The target is a Pseudomonas protein of the Tir chaperone (CesT) family. Its binding site spans a helical surface, the face of a neighboring beta sheet and nearby loops.

Target sequence: MSQPQQEFVNLITQIMERLGIQSFDTQATSYRFSFANEPAIFLCYRGEGWAELVTGADRLTDDPRRKTALALLELQGQQPNPAFCLAADKESGAIRVFHRFRFAQYRALDILDTLKALRVFAGQVRAVIDQAVPPAGSATSDGSERFKLNPHLRLQNW

Starting design, a 70-residue minibinder: SEPKYQEYRNEVKLKDGTRYIVRTLFFEDKPPRAELYRISPDGKSERVPLNQPIDADEVEKFDFYKQPGN

In silico complex, binder last:
Amino acid sequence: MSQPQQEFVNLITQIMERLGIQSFDTQATSYRFSFANEPAIFLCYRGEGWAELVTGADRLTDDPRRKTALALLELQGQQPNPAFCLAADKESGAIRVFHRFRFAQYRALDILDTLKALRVFAGQVRAVIDQAVPPAGSATSDGSERFKLNPHLRLQNW
Amino acid sequence: SEPKYQEYRNEVKLKDGTRYIVRTLFFEDKPPRAELYRISPDGKSERVPLNQPIDADEVEKFDFYKQPGN
């Protein structure tokens, strides 16, 4: 394990301690945080001292995407706080929200605060998508299964 | 050497050739920043507020796919 990857695991350990979680896979490069009625959020090692918080994917509907694209562009451009970015998967059209950071500069509490903010912004993205196509029901997919094996964690107070 | 930041771009292109691009910059040591630009068909760019209405029928295409940084 490289020194940056060991530093990432140290940060994960501190996060798990704050959450009261005693057992988790310390060899994983991706950790899944699950929330009731919301997409999961993954905390991923991205190499060279970088990490990423990324949501599970929301699927685009068949509704015309031009109106949705404009609204999403507007939402991203108006962010006054730490910015989050949108990405669409080319094959599925699924949209994810992500935040990349140098984890040496972050403490566990900083990551947890960012995760809360990401959930808020992801909710705004979901509202924009839903407004373009009135939903018959809520999306229940836990997002991308393209991440490597990670522990499944349920956060009751997030 | 490592980059000072990682950059991602989301774009909407209009039928007249105008492009709106949000740049998102993730820095090593300061909060990330998002900036909106309007690029005219001749390539001139300017930073703009996004409070101006754009008719959805003027949109030709958009690109929100993850791209490599600088």
């Amino acid at each position: 394990m490289s020194q940056p990857q060991q530093e990432f695991v140290n940060l994960i350990t501190q996060i798990m301690e704050r959450l009261g979680i005693q057992s988790f896979d310390t060899q994983a490069t991706s950790y899944r945080f699950s929330f009731a009625n919301e997409p999961a959020i993954f905390l991923c090692y991205r190499g060279e001292g970088w990490a990423e918080l990324v949501t599970g994917a929301d699927r685009l509907t068949d509704d015309p995407r031009r109106k949705t694209a404009l609204a999403l562009l507007e939402l991203q451009g108006q962010q006054p706080n730490p910015a989050f970015c949108l990405a669409a998967d080319k094959e599925s059209g699924a949209i994810r929200v992500f935040h990349r950071f140098r984890f040496a500069q972050y403490r566990a509490l900083d990551i947890l605060d960012t995760l809360k903010a990401l959930r808020v912004f992801a909710g705004q993205v979901r509202a924009v998508i839903d407004q373009a196509v009135p939903p018959a029901g809520s999306a229940t997919s836990d997002g991308s299964e393209r991440f490597k094996l990670n522990p499944h964690l349920r956060l009751q107070n997030w | 050497s490592e980059p000072k930041y990682q950059e991602y771009r989301n774009e909407v292109k209009l039928k007249d050739g105008t492009r709106y691009i949000v740049r998102t910059l993730f820095f090593e040591d300061k909060p990330p920043r998002a900036e909106l630009y309007r690029i005219s068909p001749d390539g001139k760019s300017e930073r703009v507020p996004l409070n101006q209405p754009i008719d959805a029928d003027e949109v030709e295409k958009f690109d929100f796919y993850k791209q490599p940084g600088n």

At the start, the binder's Tyr8 and Phe26 lie against the target's sheet around Phe98 and Arg100, while the binder's Val22, Ile54 and Phe62 meet the helical surface around target Ala69, Leu70 and Leu73. All structures and binding effects here are computed rather than measured. Each round makes replacements in the best design so far, called the template, and is compared with it.

## Round 1: Asn10 and Val22

What happens with Asn10 to Lys in the binder's first strand and Val22 to Phe in its second? The pair is predicted to strengthen binding. Lys10 keeps the asparagine's hydrogen bonds to target Gln76 and the Leu86 backbone, and its longer chain also rests against target Leu73 and Leu86. Phe22 covers target Leu73 and Gln76, as valine does, and extends to Gly77.

Among other shifts, binder Thr24 gains a hydrogen bond to target Gln76, while binder Val12 loses touch with target Leu73. Fuller coverage of the helix probably helps, though this round cannot divide the credit. Both replacements enter the template.

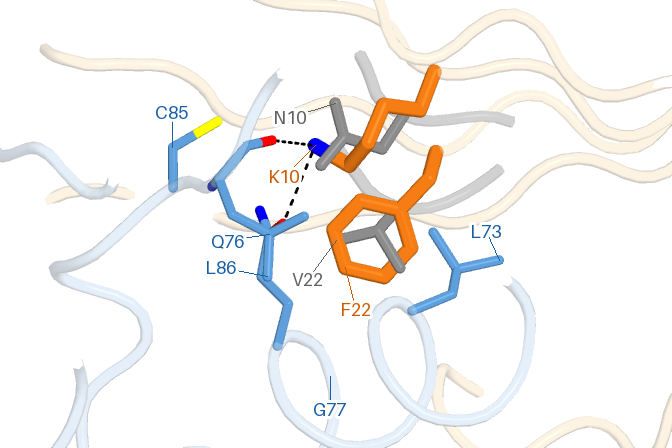
Asn10 to Lys and Val22 to Phe near target Leu73, Gln76, Gly77 and Leu86, with old side chains gray, new ones orange and target residues blue. Only one of the repeated predictions is pictured each time, with dashes for its possible hydrogen bonds; the description keeps to bonds found in a majority of the models.

## Round 2: Tyr8

How does the binder respond to Tyr8 to His, in its first strand? Predicted binding is about the same. The smaller ring still meets target Cys85 and Phe98, and trades Arg100 for Ala87. Binder Gln6 also loses its hydrogen bond to target Arg100. Either ring seems able to cover this part of the sheet, and the template keeps Tyr8.

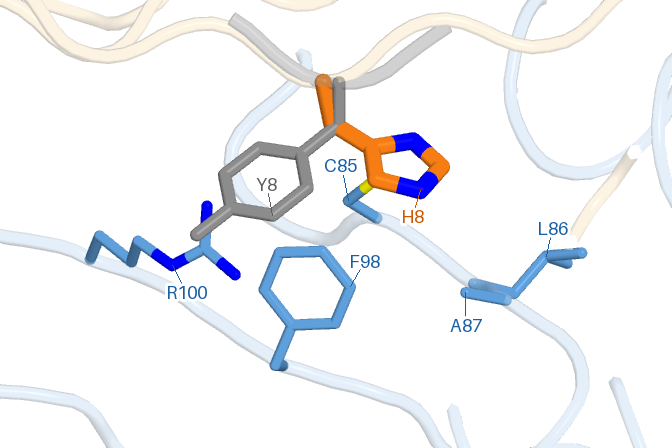
Tyr8 to His beside target Cys85, Ala87, Phe98 and Arg100.

## Round 3: Ile54

What does Ile54 to Leu do in a binder loop? It is predicted to weaken binding greatly. Isoleucine sits against target Leu70, whereas the leucine variant has no reliably modelled placement. The two side chains are equal in size, so the branching may matter, either for fit or for the loop's shape. Ile54 stays.

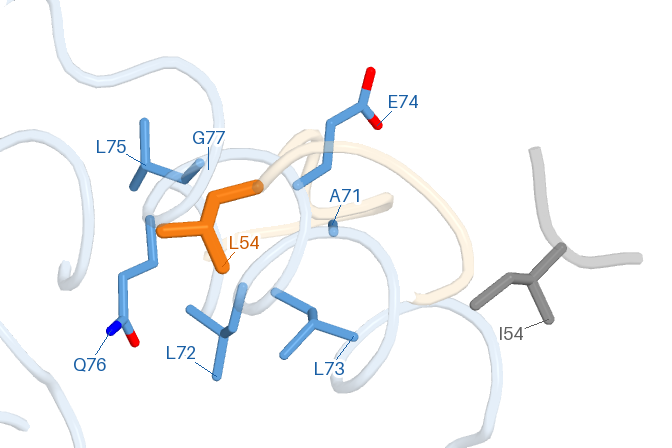
Ile54 to Leu, shown with the target stretch from Ala71 to Gly77.

## Round 4: Ile54

And what about Ile54 to Ala in the same loop? This is predicted to destabilize the complex severely. Again the binder cannot be placed with confidence. A methyl group would probably fall short of target Leu70, but with leucine also faring poorly, the position appears to need isoleucine's shape as well as its bulk. The template is unchanged.

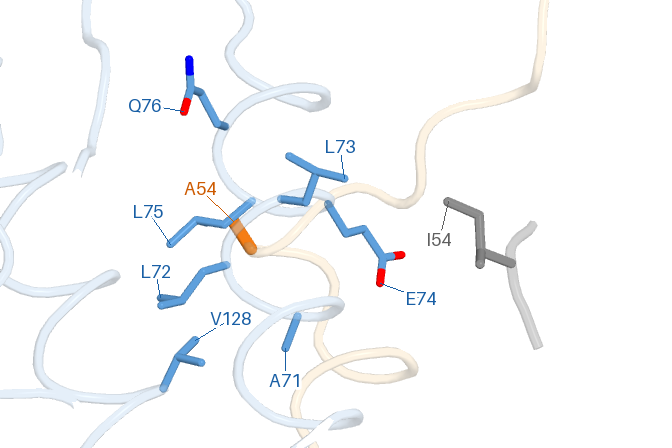
Ile54 to Ala, shown with target Ala71 through Gln76 and Val128.

## Round 5: Phe22 and Phe64

What follows from Phe22 to Gly in the second strand and Phe64 to Arg in a loop? Binding is predicted to weaken sharply. In the template, both rings touch target Leu73, and Phe64 also meets target Ala69 and pairs its backbone with that of Ala88.

The variant docks differently. Gly22 only grazes target Val120 and Gln124, while Arg64 forms a salt bridge with target Glu52 but lies near the like charge of Arg46. Losing nonpolar cover on the helix may explain the move, though neither replacement is isolated. Neither is kept.

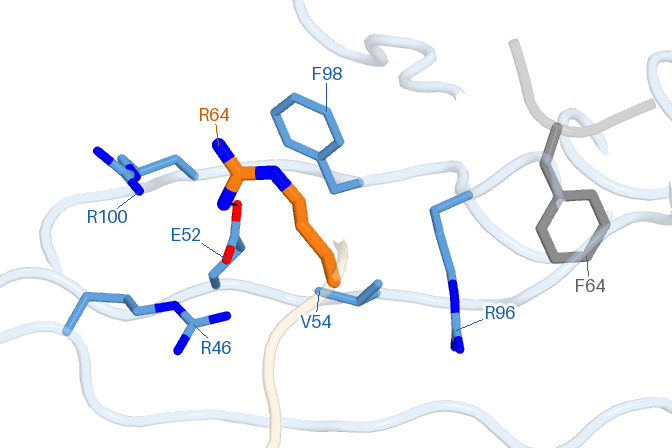
Phe64 to Arg with target Arg46, Glu52, Arg96 and Phe98.

## Round 6: Phe26 and Asp55

How do Phe26 to Ala in the second strand and Asp55 to Asn in a loop fare? Together they are predicted to destabilize the complex greatly. The template's Phe26 lies among target Trp50, Cys85, Phe98, His99 and Arg100, while Asp55 only brushes target Leu70. The variant's placement is too uncertain to read. The missing ring is the likelier cause, but the pair cannot establish that, and both replacements are dropped.

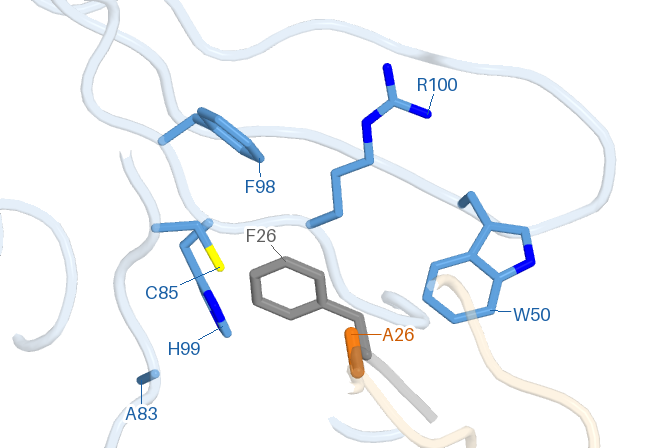
Phe26 to Ala with target Trp50, Cys85, Phe98, His99 and Arg100.

## Round 7: Phe62

What is the effect of Phe62 to Lys, in the fifth strand? The replacement is predicted to weaken binding by a wide margin. The phenyl ring rests on target Arg66, Ala69 and Leu70, and no dependable arrangement emerges with lysine. A positive charge plausibly suits neither the nonpolar patch nor the adjacent arginine. The template retains Phe62.

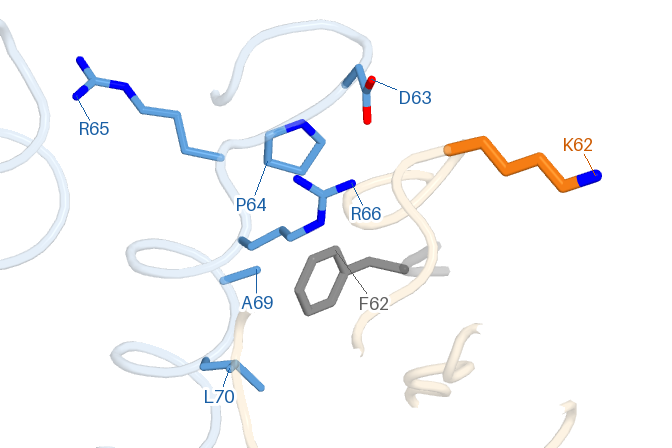
Phe62 to Lys near target Arg65, Arg66, Ala69 and Leu70.

## Round 8: Phe26 and Ile54

What comes of Phe26 to Asp in the second strand with Ile54 to Val in a loop? A large destabilization of the complex is predicted. With no trustworthy placement for the variant, any explanation rests on the old contacts. Aspartate would put a small charged group where a ring meets target Trp50 and Phe98, and valine would offer target Leu70 one carbon less. Either could contribute, and neither is adopted.

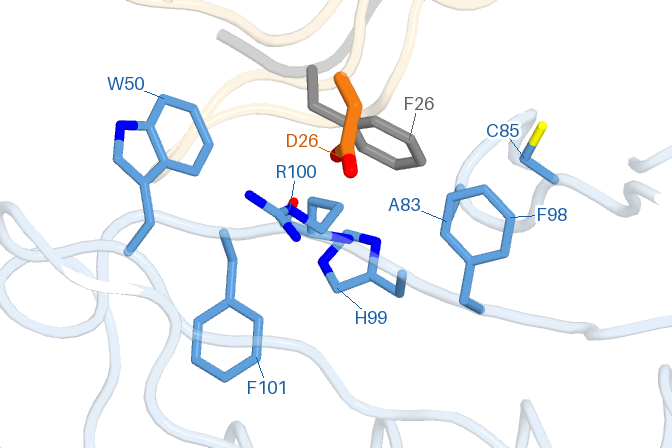
Phe26 to Asp with target Trp50, Cys85, Phe98 and Arg100.

## Round 9: Lys30 and Leu36

How does the design fare with Lys30 to Arg in a loop and Leu36 to Phe in the third strand? These replacements are predicted to stabilize the complex. Position 30 makes no lasting target contact with either side chain. Leu36 has none in the template, but Phe36 reaches target Leu73. That added nonpolar contact is the more plausible source of the gain, although it is not tested alone. Both replacements are carried forward.

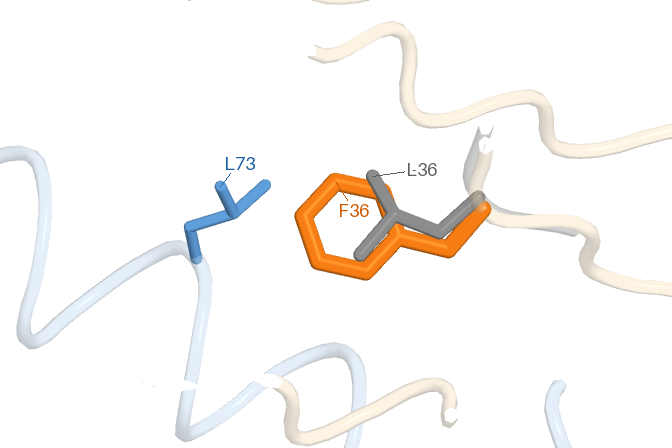
Leu36 to Phe with target Leu73.

## Round 10: Lys10

What does Lys10 to Asn, a return to the starting residue in the first strand, do? It is predicted to weaken binding substantially. Asparagine still hydrogen-bonds to target Gln76 and the Leu86 backbone, but lysine's packing against target Leu73 and Leu86 disappears, as does the bond from binder Thr24 to target Gln76. This suggests that lysine's hydrocarbon stem matters alongside its polar tip. Lys10 remains.

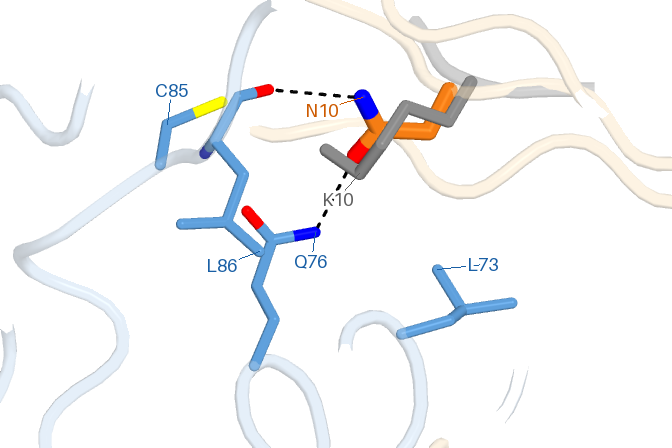
Lys10 to Asn beside target Leu73, Gln76, Cys85 and Leu86.

## Round 11: Arg33 and Leu50

What happens with Arg33 to Tyr in the third strand and Leu50 to Phe in a loop? The predicted stability of the complex is essentially unchanged. Tyr33 skims target Pro82 just as arginine does, and Phe50 takes over leucine's contact with target Gly77. The rings find no new partners, which may be why they add nothing. The template stays as it is.

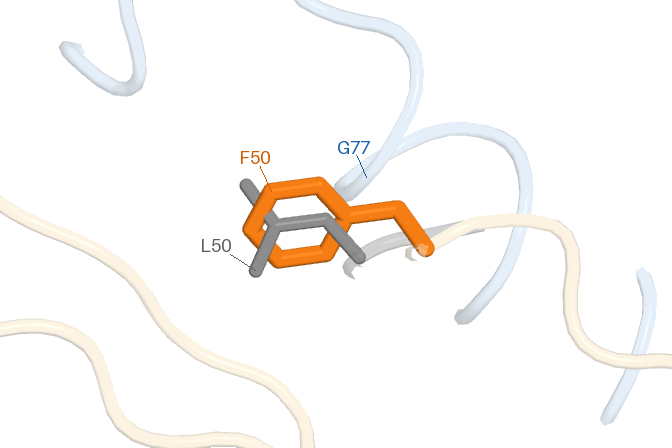
Leu50 to Phe with target Gly77.

## Round 12: Val12

How does Val12 to Met, in the first strand, affect the complex? It is predicted to destabilize it markedly. Both side chains touch target Leu70, so the contacts do not explain the result. One possibility is that compact, beta-branched valine supports the strand better than flexible methionine. Val12 is retained.

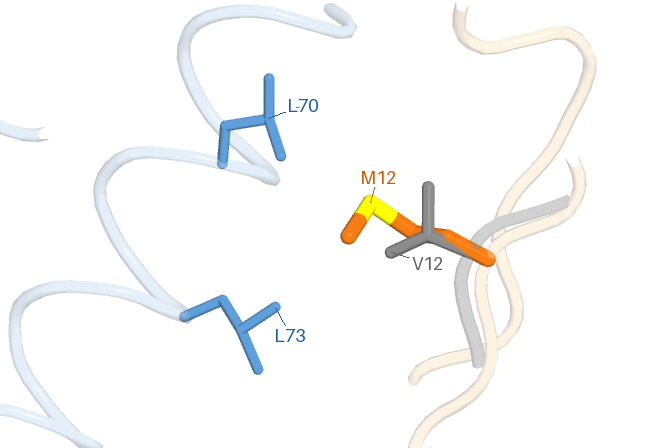
Val12 to Met near target Leu70 and Leu73.

## Round 13: Phe26

What does Phe26 to Ala do on its own in the second strand? Binding is predicted to weaken greatly. Alanine loses the ring's contacts with target Cys85, Phe98 and His99, and scarcely reaches Trp50 and Arg100. This isolates the value of Phe26, which probably lies in filling that aromatic patch, and its loss could be enough to account for rounds 6 and 8. The template keeps the ring.

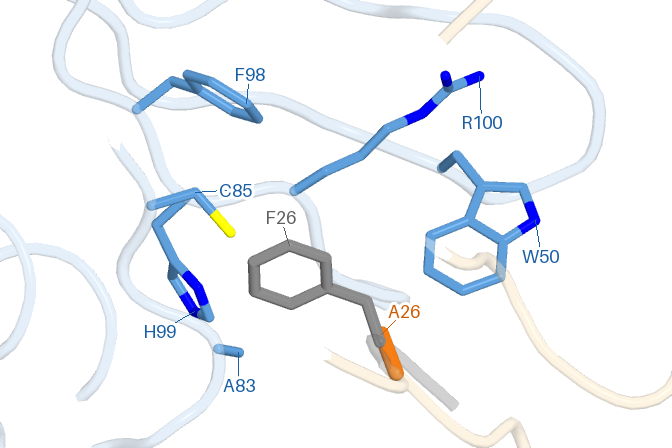
Phe26 to Ala among target Trp50, Cys85, Phe98, His99 and Arg100.

## Round 14: Pro68

What follows from Pro68 to Phe, in the loop near the binder's C terminus? The change is predicted to strengthen binding. Proline has no persistent contact with the target. Phe68 settles against target Val54, Ala87, Asp89, Arg96 and Phe98, and its backbone hydrogen-bonds to target Arg46.

Its neighbors engage too: binder Lys66 gains a backbone pairing with target Lys90, and binder Gln67 a hydrogen bond to target Glu91. The ring likely anchors the tail on the sheet, and removing proline's constraint may help the backbone follow. Phe68 joins the template.

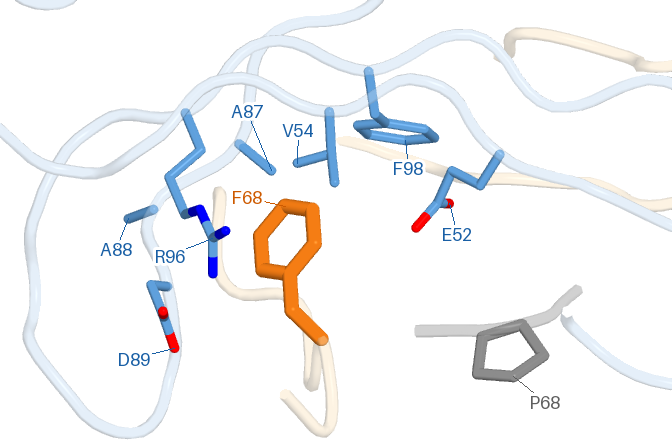
Pro68 to Phe with target Val54, Ala87, Asp89, Arg96 and Phe98.

## Round 15: Phe27 and Leu50

How do Phe27 to Met in the second strand and Leu50 to Ile in a loop turn out? They are predicted to destabilize the complex considerably. Locally, little changes: position 27 still brushes target Trp50 while losing a faint touch on Arg102, and position 50 still meets target Gly77.

Farther away, binder Lys66 loses its salt bridge to target Glu52 and its contact with Ala87, and binder Gln67 loses its bond to target Glu91. These losses may matter, but the contacts do not show how either replacement causes them. Both are set aside.

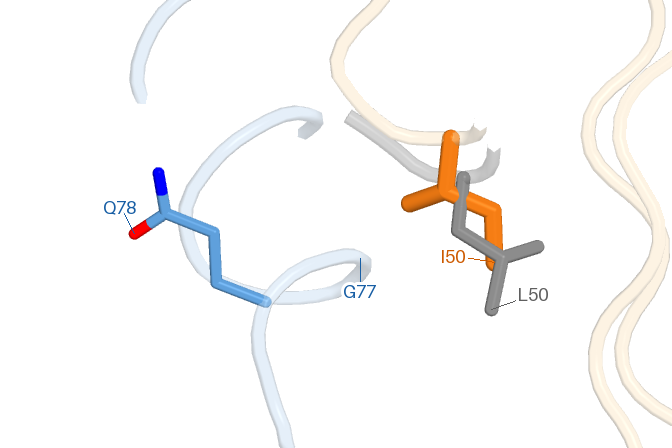
Leu50 to Ile beside target Gly77 and Gln78.

## Round 16: Tyr8 and Gln67

What results from Tyr8 to Gln in the first strand and Gln67 to Gly in the tail? The combination is predicted to weaken binding. Gln8 still touches target Ala87 but gives up Cys85 and Phe98. Gly67 lacks the hydrogen bond to target Glu91, and binder Lys66 no longer pairs with the backbone of target Lys90. Reduced cover on the sheet and a looser tail could each contribute, and neither replacement is kept.

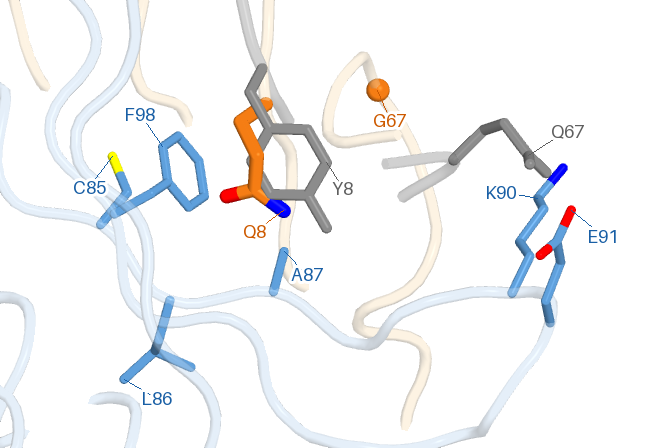
Tyr8 to Gln and Gln67 to Gly with target Cys85, Ala87, Lys90, Glu91 and Phe98.

## What the predictions favor

The best design comes from round 14 and carries Asn10 to Lys, Val22 to Phe, Lys30 to Arg, Leu36 to Phe and Pro68 to Phe. It is predicted to bind far more strongly than the starting design, with a confidently modelled interface.

Final sequence: SEPKYQEYRKEVKLKDGTRYIFRTLFFEDRPPRAEFYRISPDGKSERVPLNQPIDADEVEKFDFYKQFGN

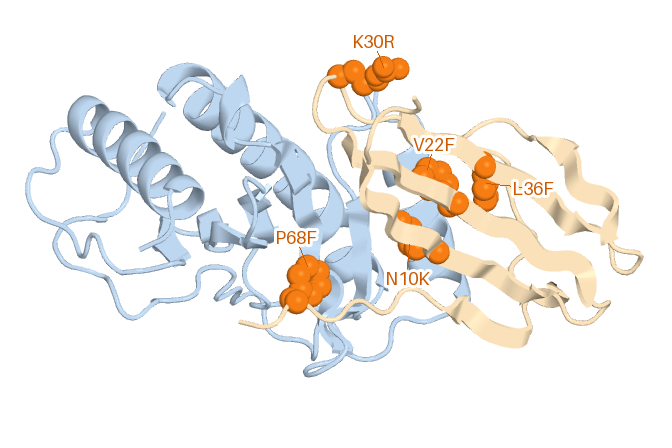
The whole final complex, with the target pale blue, the binder pale orange and side chains that differ from the start as orange spheres.

On the target's sheet, the predictions favor aromatic side chains around Phe98. Binder Phe26 and Phe68 each have support from a single replacement, and binder position 8 accepts tyrosine or histidine. Backbone pairing with target Ala88 and Lys90, plus polar contacts to Glu52 and Glu91, appears to secure the binder's tail.

Around target Leu73 and Gln76, they favor binder Lys10, with its long stem and hydrogen-bonding tip. Phenylalanines at binder positions 22 and 36 also seem to suit this surface, though each arrives with another replacement. Near target Leu70, the preference is for the particular nonpolar shapes of binder Val12, Ile54 and Phe62.

The changes to avoid in the binder are shrinking Phe26, shortening Lys10 to asparagine, putting charged residues in place of the interface phenylalanines, and assuming that similar hydrophobic residues are interchangeable at positions 12 and 54.